# Side-chain replacements in a minibinder for a nuclear transport factor 2 family protein

The target is a bacterial protein of the nuclear transport factor 2 family.

Target sequence: MNKTLIRKFVDDVLVGKNRAALESYYNGDQYIQHNPLFSDGVSSLKQALTAAGQGASFGYDQVHMVLGEGNFVLVVSELKSPKGTSAAVYDLFRVENGKIAEHWDVVQEIPAKTEWKNTNGKF

Starting binder: KKLIVRVYNKKTDEFVDEIIMDEDNPDYADIDFNDPEDLASYAKAAYPYILSMYGLSPSKYRYEAELVN

Predicted structure:
Amino acid sequence: MNKTLIRKFVDDVLVGKNRAALESYYNGDQYIQHNPLFSDGVSSLKQALTAAGQGASFGYDQVHMVLGEGNFVLVVSELKSPKGTSAAVYDLFRVENGKIAEHWDVVQEIPAKTEWKNTNGKF
Amino acid sequence: KKLIVRVYNKKTDEFVDEIIMDEDNPDYADIDFNDPEDLASYAKAAYPYILSMYGLSPSKYRYEAELVN
Repeated sequence: MNKTLIRKFVDDVLVGKNRAALESYYNGDQYIQHNPLFSDGVSSLKQALTAAGQGASFGYDQVHMVLGEGNFVLVVSELKSPKGTSAAVYDLFRVENGKIAEHWDVVQEIPAKTEWKNTNGKF
Repeated sequence: KKLIVRVYNKKTDEFVDEIIMDEDNPDYADIDFNDPEDLASYAKAAYPYILSMYGLSPSKYRYEAELVN
């Protein structure tokens, strides 16, 4: 199932930082990237994740929601830095033949709690 | 050797964050720390990762790379 595949990818590779498993979720460089800061293809993503290593300032901390519709899966996650700042990330994936084929995202930094007008936060 | 990539706001010079790629760390075993082109390539790859994780525009930021022994 597409939701199970994507949840496993996020937990294993992004949250769990098992970078060696990255390429197994993709069909090589046929991966289409919509984040304008990265090229298409898993090779570009692999190089960026290698540079980030274990010491990246923001990393995937917790998955809050996984929603699916057909071949599309939306993952809503919390990113945290070692310095305690947080962001919300919405990752949209298209799955094709059991592989990640396409990706979109939106990232927004979460302001300090003292600035919030509600108690619900971004999740 | 360590390759340090630091991101700053272009106008204010406010420090955003850094990535440290340490030659002795097995995470960086694929990097040739004696090859300036390889180091430049990984520094260039680190910058968009930091920008993306913070939701930042590349037009408003810059990075600096430093190799230290």

All structures and effects here are computed, not measured, with each effect drawn from a comparison of predicted interfaces.

Trial 1. The starting binder, the first reference, receives E18F+D27E+Y49R. Its strand residue Glu18 has no steady target contact, loop residue Asp27 hydrogen-bonds to the backbone of target Gln54, and helix residue Tyr49 rests on target Ala52. Swapping in these residues is predicted to leave a much weaker binder. No reliable complex emerges. Arginine may suit a nonpolar contact poorly, but the three effects cannot be separated.

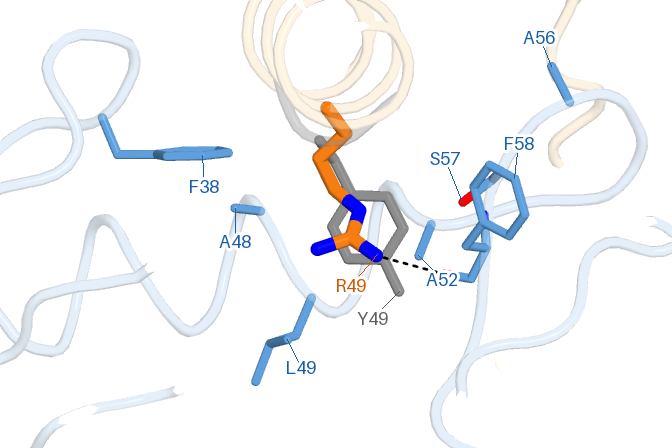
Y49R near target Phe38, Ala52 and Phe58, with the old side chain gray, the new one orange and target residues blue. Here and below, any dashes link polar atoms that lie close in one sampled model; the discussion ignores those that don't recur across predictions.

Trial 2. In I19L+L51F+L56Y, strand residue Ile19 starts against target Ala51, while Leu51 contacts target Leu37 and Leu56 grazes it. For this variant, the predicted strength of binding shrinks. Leu19 moves to target Ala52, Phe51 stays on Leu37, and Tyr56 hydrogen-bonds to target Thr85. Binder Met53 trades target Phe58 for Tyr60, so the altered packing may cost more than the new bond supplies.

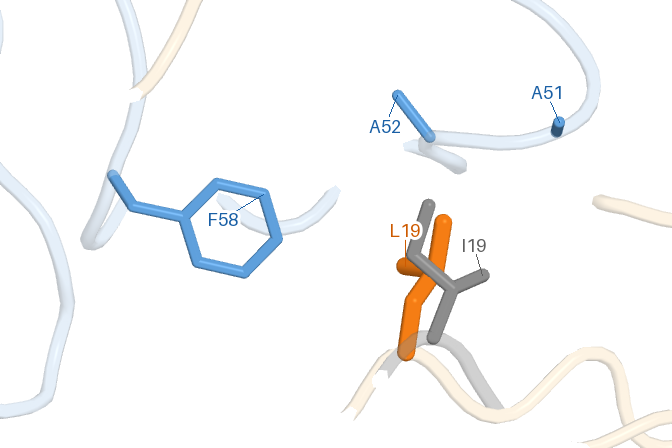
I19L beside target Ala51, Ala52 and Phe58.

Trial 3. I19Y changes only the strand isoleucine lying against target Ala51. Once it is introduced, the binder is predicted to bind far more weakly. The model finds no dependable arrangement, perhaps because a phenol ring is too bulky here.

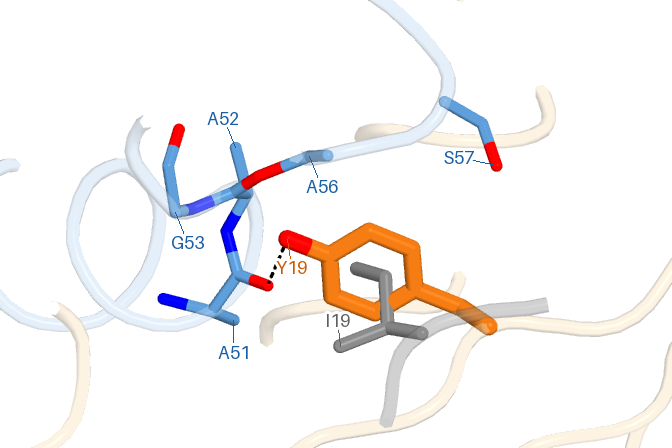
I19Y near target Ala51, Ala52 and Ala56.

Trial 4. Y42H replaces a helix tyrosine that lies across target Gln47, Thr50 and Ala51. The replacement is expected to lower affinity. The binder's placement becomes uncertain; the smaller, more polar histidine probably covers this stretch of target helix less well.

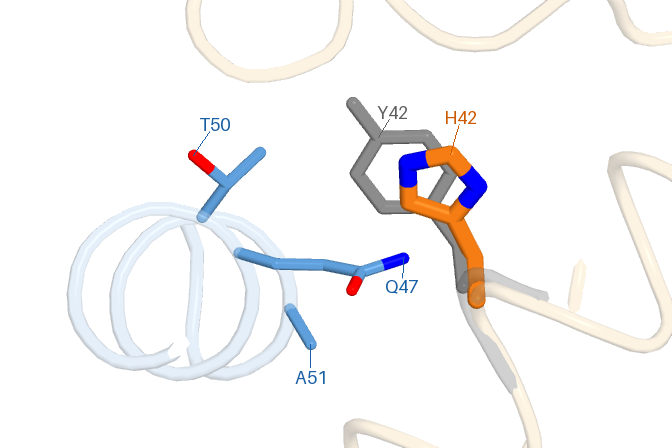
Y42H beside target Gln47, Thr50 and Ala51.

Trial 5. D30E lengthens a loop side chain that has no steady contact with the target. Swapping in glutamate is predicted to give a stronger binder. Glu30 touches target Thr50 and hydrogen-bonds to it, suggesting that one extra methylene brings the carboxylate within reach. This variant becomes the reference.

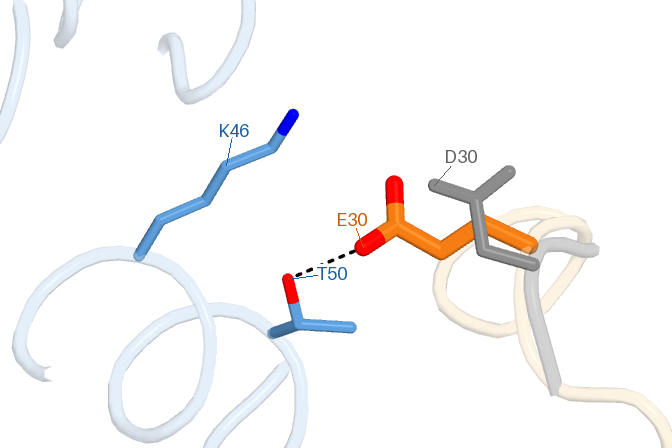
D30E near target Lys46 and Thr50.

Trial 6. M21R+S52M+P58Y alters strand residue Met21, on target Ala51; helix residue Ser52, which contacts target Phe38 and hydrogen-bonds to Asn35; and loop residue Pro58, on target Leu37. Computed binding strength falls. Arg21 bonds to the backbone of target Ala51 and Ala52, Met52 reaches target Phe58, Tyr60 and Val107, and Tyr58 adds target Pro36. However, the binder shifts, and its Tyr28 loses target Thr50 and Ala51. The larger side chains apparently gain contacts at the expense of existing ones.

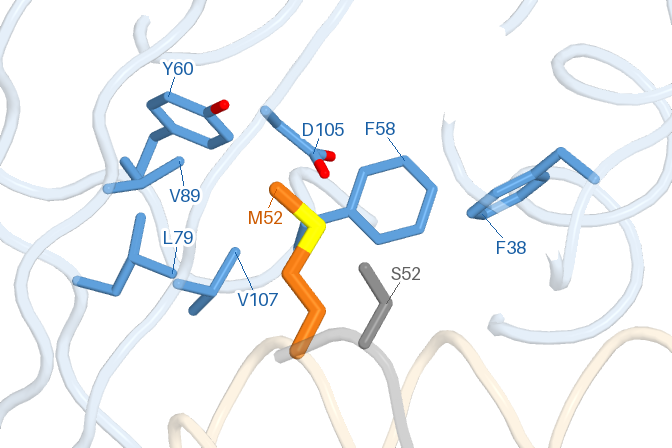
S52M among target Phe38, Phe58, Tyr60 and Val107.

Trial 7. D27F replaces the loop aspartate that touches target Gly53 and Gln54 and bonds to the latter's backbone. With it, the design becomes a weaker binder in the prediction. Phe27 keeps both neighbors and adds target Arg19, including a hydrogen bond from its own backbone. Yet the Gln54 bond disappears, and binder Tyr28 leaves target Ala51. The carboxylate probably helps hold this loop in position.

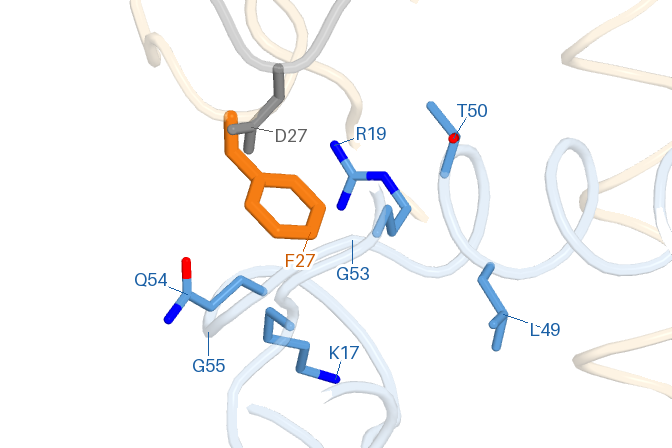
D27F near target Arg19, Gly53 and Gln54.

Trial 8. M21L+S52Q+Y54L changes Met21, on target Ala51, Ser52, on target Asn35 and Phe38, and helix residue Tyr54, on target Phe58. The combination is expected to reduce affinity. Leu21 retains its contact, and Gln52 adds target Val107 and a hydrogen bond to Asp105. Leu54 only brushes Phe58, however, and binder Leu51 loses target Leu37. Poorer nonpolar packing may outweigh the polar gain.

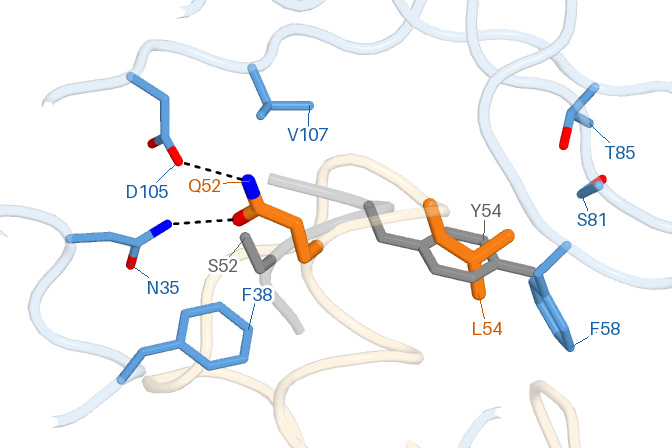
S52Q and Y54L near target Asn35, Phe38, Phe58 and Asp105.

Trial 9. In I19K+Y28N+A45S, Ile19 begins with only glancing contacts around target Ala51. Loop residue Tyr28 covers target Thr50, Ala51 and Gly53, bonding to the Ala51 backbone, and helix residue Ala45 meets target Gln47. These substitutions are predicted to leave a far weaker binder. No convincing complex forms. Together they add polarity and remove a ring, which plausibly suits the alanine-rich target helix badly.

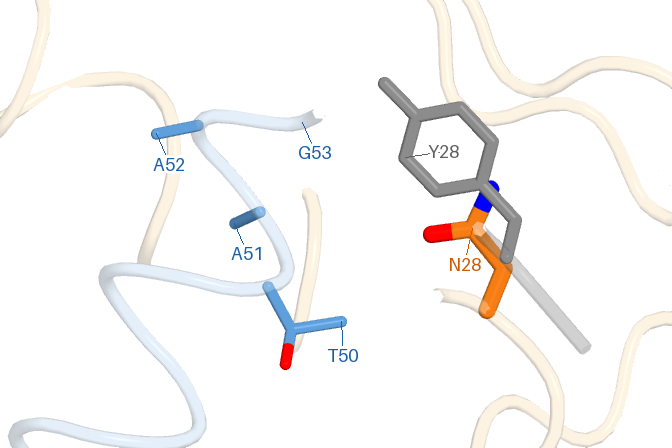
Y28N beside target Thr50, Ala51 and Gly53.

Trial 10. D13G+A46L+P48K involves loop residue Asp13, with no steady target contact, and two helix residues: Ala46, skimming target Ala51, and Pro48, on target Leu37 and Phe38. For this variant, modelled binding strength grows. Gly13 makes no steady contact, Leu46 meets target Ala51 and Ala52, and Lys48 retains Leu37. Binder Ile19 gains target Phe58, while Tyr49 gains target Phe38 and Ala48 but loses a hydrogen bond to the Phe58 backbone. Fuller packing or removal of a helix proline could help, though neither is isolated. All three replacements enter the reference.

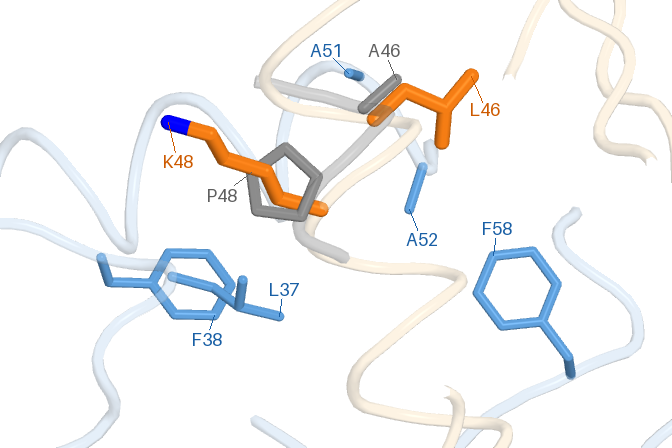
P48K and A46L near target Leu37, Phe38, Ala51 and Ala52.

Trial 11. I19K+Y28R+Y42K replaces Ile19, now on target Phe58, Tyr28, on target Ala51 and Gly53, and Tyr42, on target Gln47 and Thr50. Once these are introduced, the binder is expected to hold far less tightly. Its position cannot be confidently assigned. Flexible, charged chains are probably poor substitutes for these packing residues, although their individual effects are unknown.

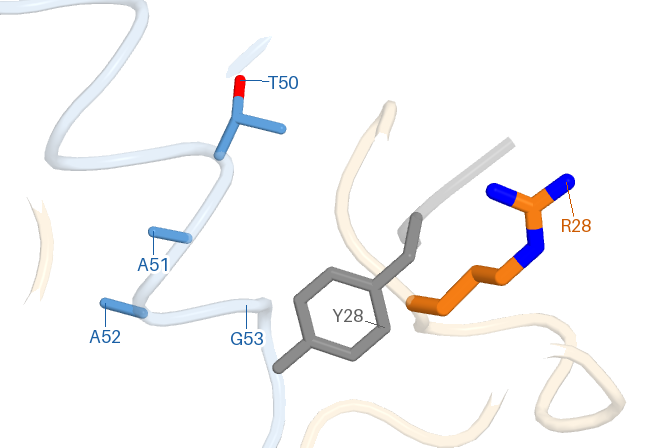
Y28R, overlaid on the reference pose, near target Thr50, Ala51 and Gly53.

Trial 12. K44D+L46A+V68I restores alanine where Leu46 meets target Ala51 and Ala52, and changes helix residue Lys44 and strand residue Val68, neither in steady target contact. The set is expected to raise affinity. Ala46 merely grazes Ala51, and Asp44 and Ile68 make no steady contact. Binder Tyr49 regains its bond to the backbone of target Phe58, while the packing that it and Ile19 gained in trial 10 disappears. The contacts do not clearly explain the improvement, but leucine at 46 appears dispensable. This variant becomes the reference.

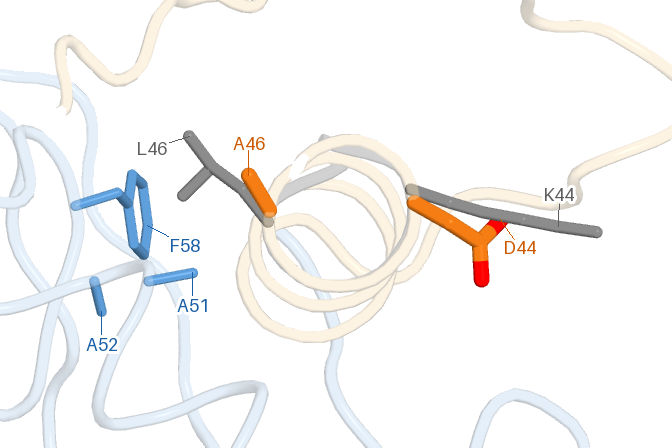
L46A and K44D, with target Ala51, Ala52 and Phe58.

Trial 13. Y42H is tried in the present reference, where Tyr42 covers target Gln47 and Thr50. Swapping in histidine is predicted to leave a weaker binder. His42 keeps only Gln47, and binder Glu30 also loses Thr50, although binder Ile31 now touches it. In keeping with trial 4, the larger ring seems to support packing around this threonine.

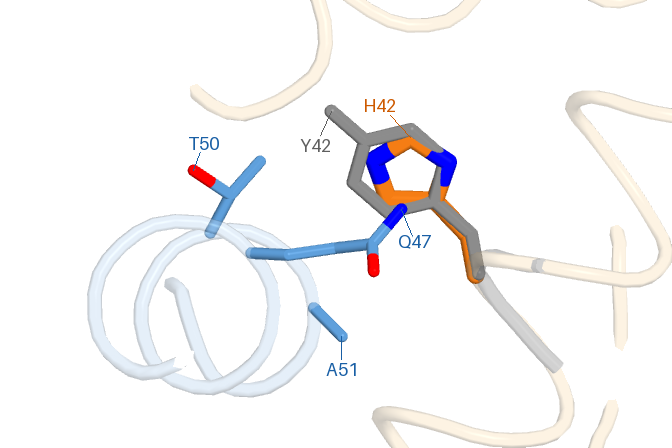
Y42H with target Gln47, Thr50 and Ala51.

Trial 14. Y28L replaces the loop tyrosine spanning target Thr50, Ala51 and Gly53 and bonded to the Ala51 backbone. Predicted binding strength declines. Leu28 retains only Thr50, and binder Asp27 exchanges target Gly53 and Gln54 for a backbone hydrogen bond to target Arg19. Hydrophobicity alone seems insufficient, since leucine, like the asparagine and arginine tried earlier, lacks tyrosine's combination of ring and hydroxyl.

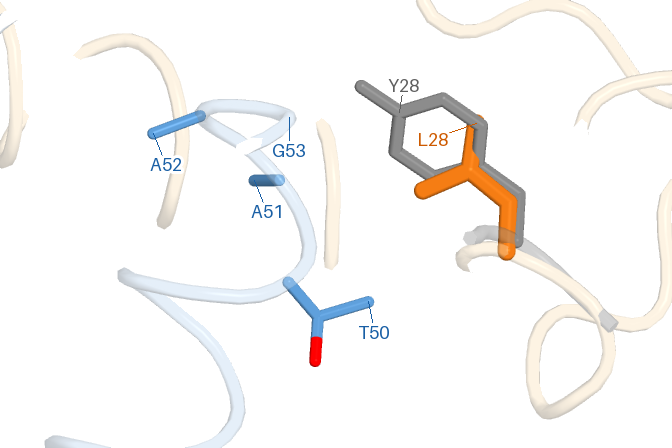
Y28L beside target Thr50, Ala51 and Gly53.

Trial 15. K48V replaces the helix lysine lying against target Leu37 and Phe38. Once valine is introduced, the design becomes a tighter binder by prediction. Val48 keeps both contacts, and binder Tyr49 gains target Ala48 and Leu49, though binder Ser52 loses its bond to target Asn35. A compact, uncharged side chain probably suits this hydrophobic pair better. Val48 is carried into the reference.

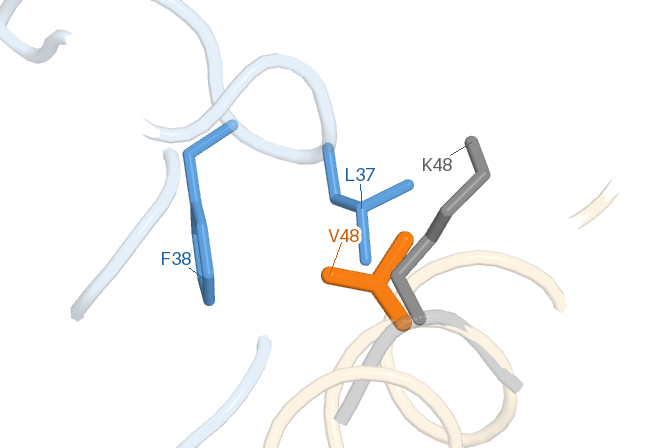
K48V against target Leu37 and Phe38.

Trial 16. I19F changes a strand residue now only lightly touching target Ala51 and Ala52. It is expected to lower affinity sharply. Phe19 presses on target Ala51, Ala52 and Ala56, while binder Tyr49 loses target Leu49 and Ala56. The ring may crowd Tyr49, and the similar result with tyrosine in trial 3 points to bulk as the problem.

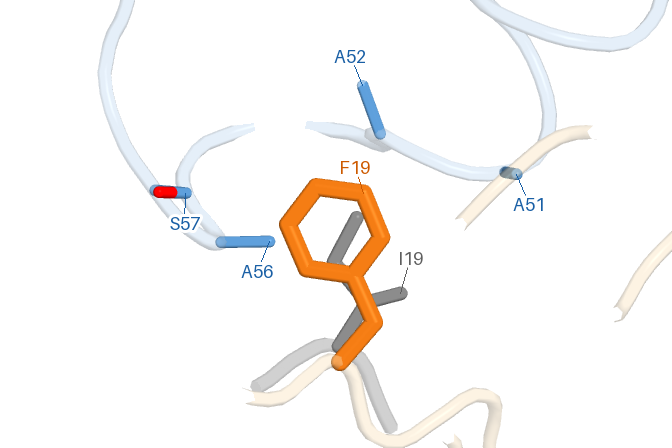
I19F near target Ala51, Ala52 and Ala56.

Trial 17. D17Y+V48I+Y49I alters strand residue Asp17, hydrogen-bonded to target Ser57, and Val48, on target Leu37 and Phe38. It also replaces Tyr49, which touches target Ala48, Leu49, Ala52 and Ala56 and bonds to the Phe58 backbone. Swapping these in is predicted to give a weaker binder. Tyr17 meets target Phe58 and Pro82, Ile48 preserves its contacts, and Ile49 keeps only the target's Ala48 and Ala52. Binder Tyr54 also leaves Phe58. Lost hydrogen bonds and shorter reach at 49 are plausible causes.

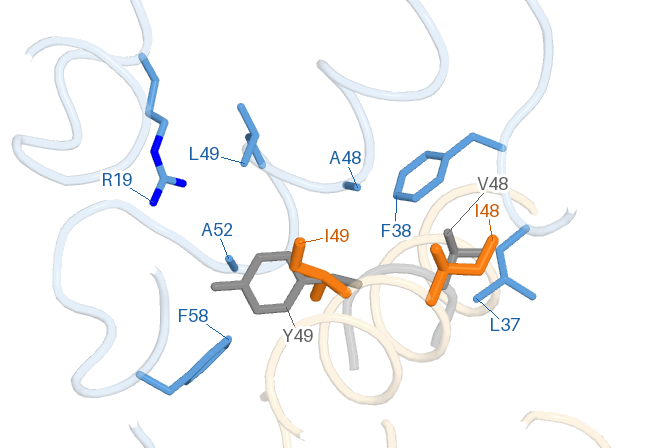
Y49I and V48I near target Leu37, Phe38, Ala48 and Ala52.

The best design is the reference from trial 15, D13G+D30E+K44D+P48V+V68I relative to the start. It is predicted to bind far more strongly than the starting binder, with a confidently modelled interface.

Final binder: KKLIVRVYNKKTGEFVDEIIMDEDNPDYAEIDFNDPEDLASYADAAYVYILSMYGLSPSKYRYEAELIN

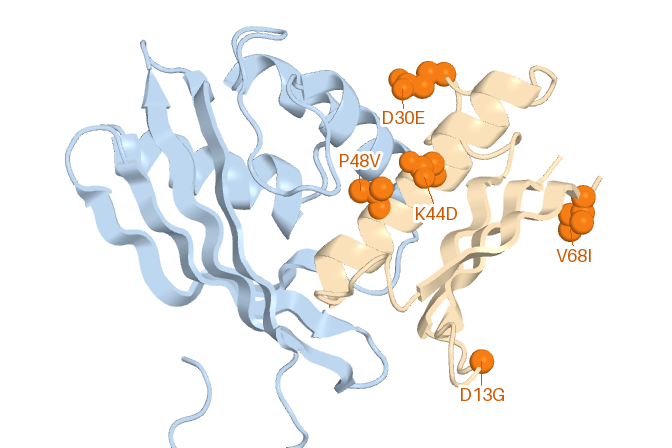
The final complex, with the target pale blue, the binder pale orange and side chains differing from the start as orange spheres.

Along the target's Gln47 to Gln54 stretch, the predictions favor binder tyrosines at 28 and 42, aspartate at 27 for the Gln54 backbone, and glutamate at 30 to reach Thr50. Against target Leu37 and Phe38, they favor compact, nonpolar valine at 48, accompanied by binder Leu51, Ser52 and Pro58. Binder Tyr49 links the target helix to the Phe58 backbone, while binder Met53 and Tyr54 cover Phe58 itself, although these three were never replaced singly. The predictions disfavor aromatic bulk at binder position 19, combinations that put polar or charged chains in place of the packing residues, and new contacts that displace Tyr28 or Tyr49.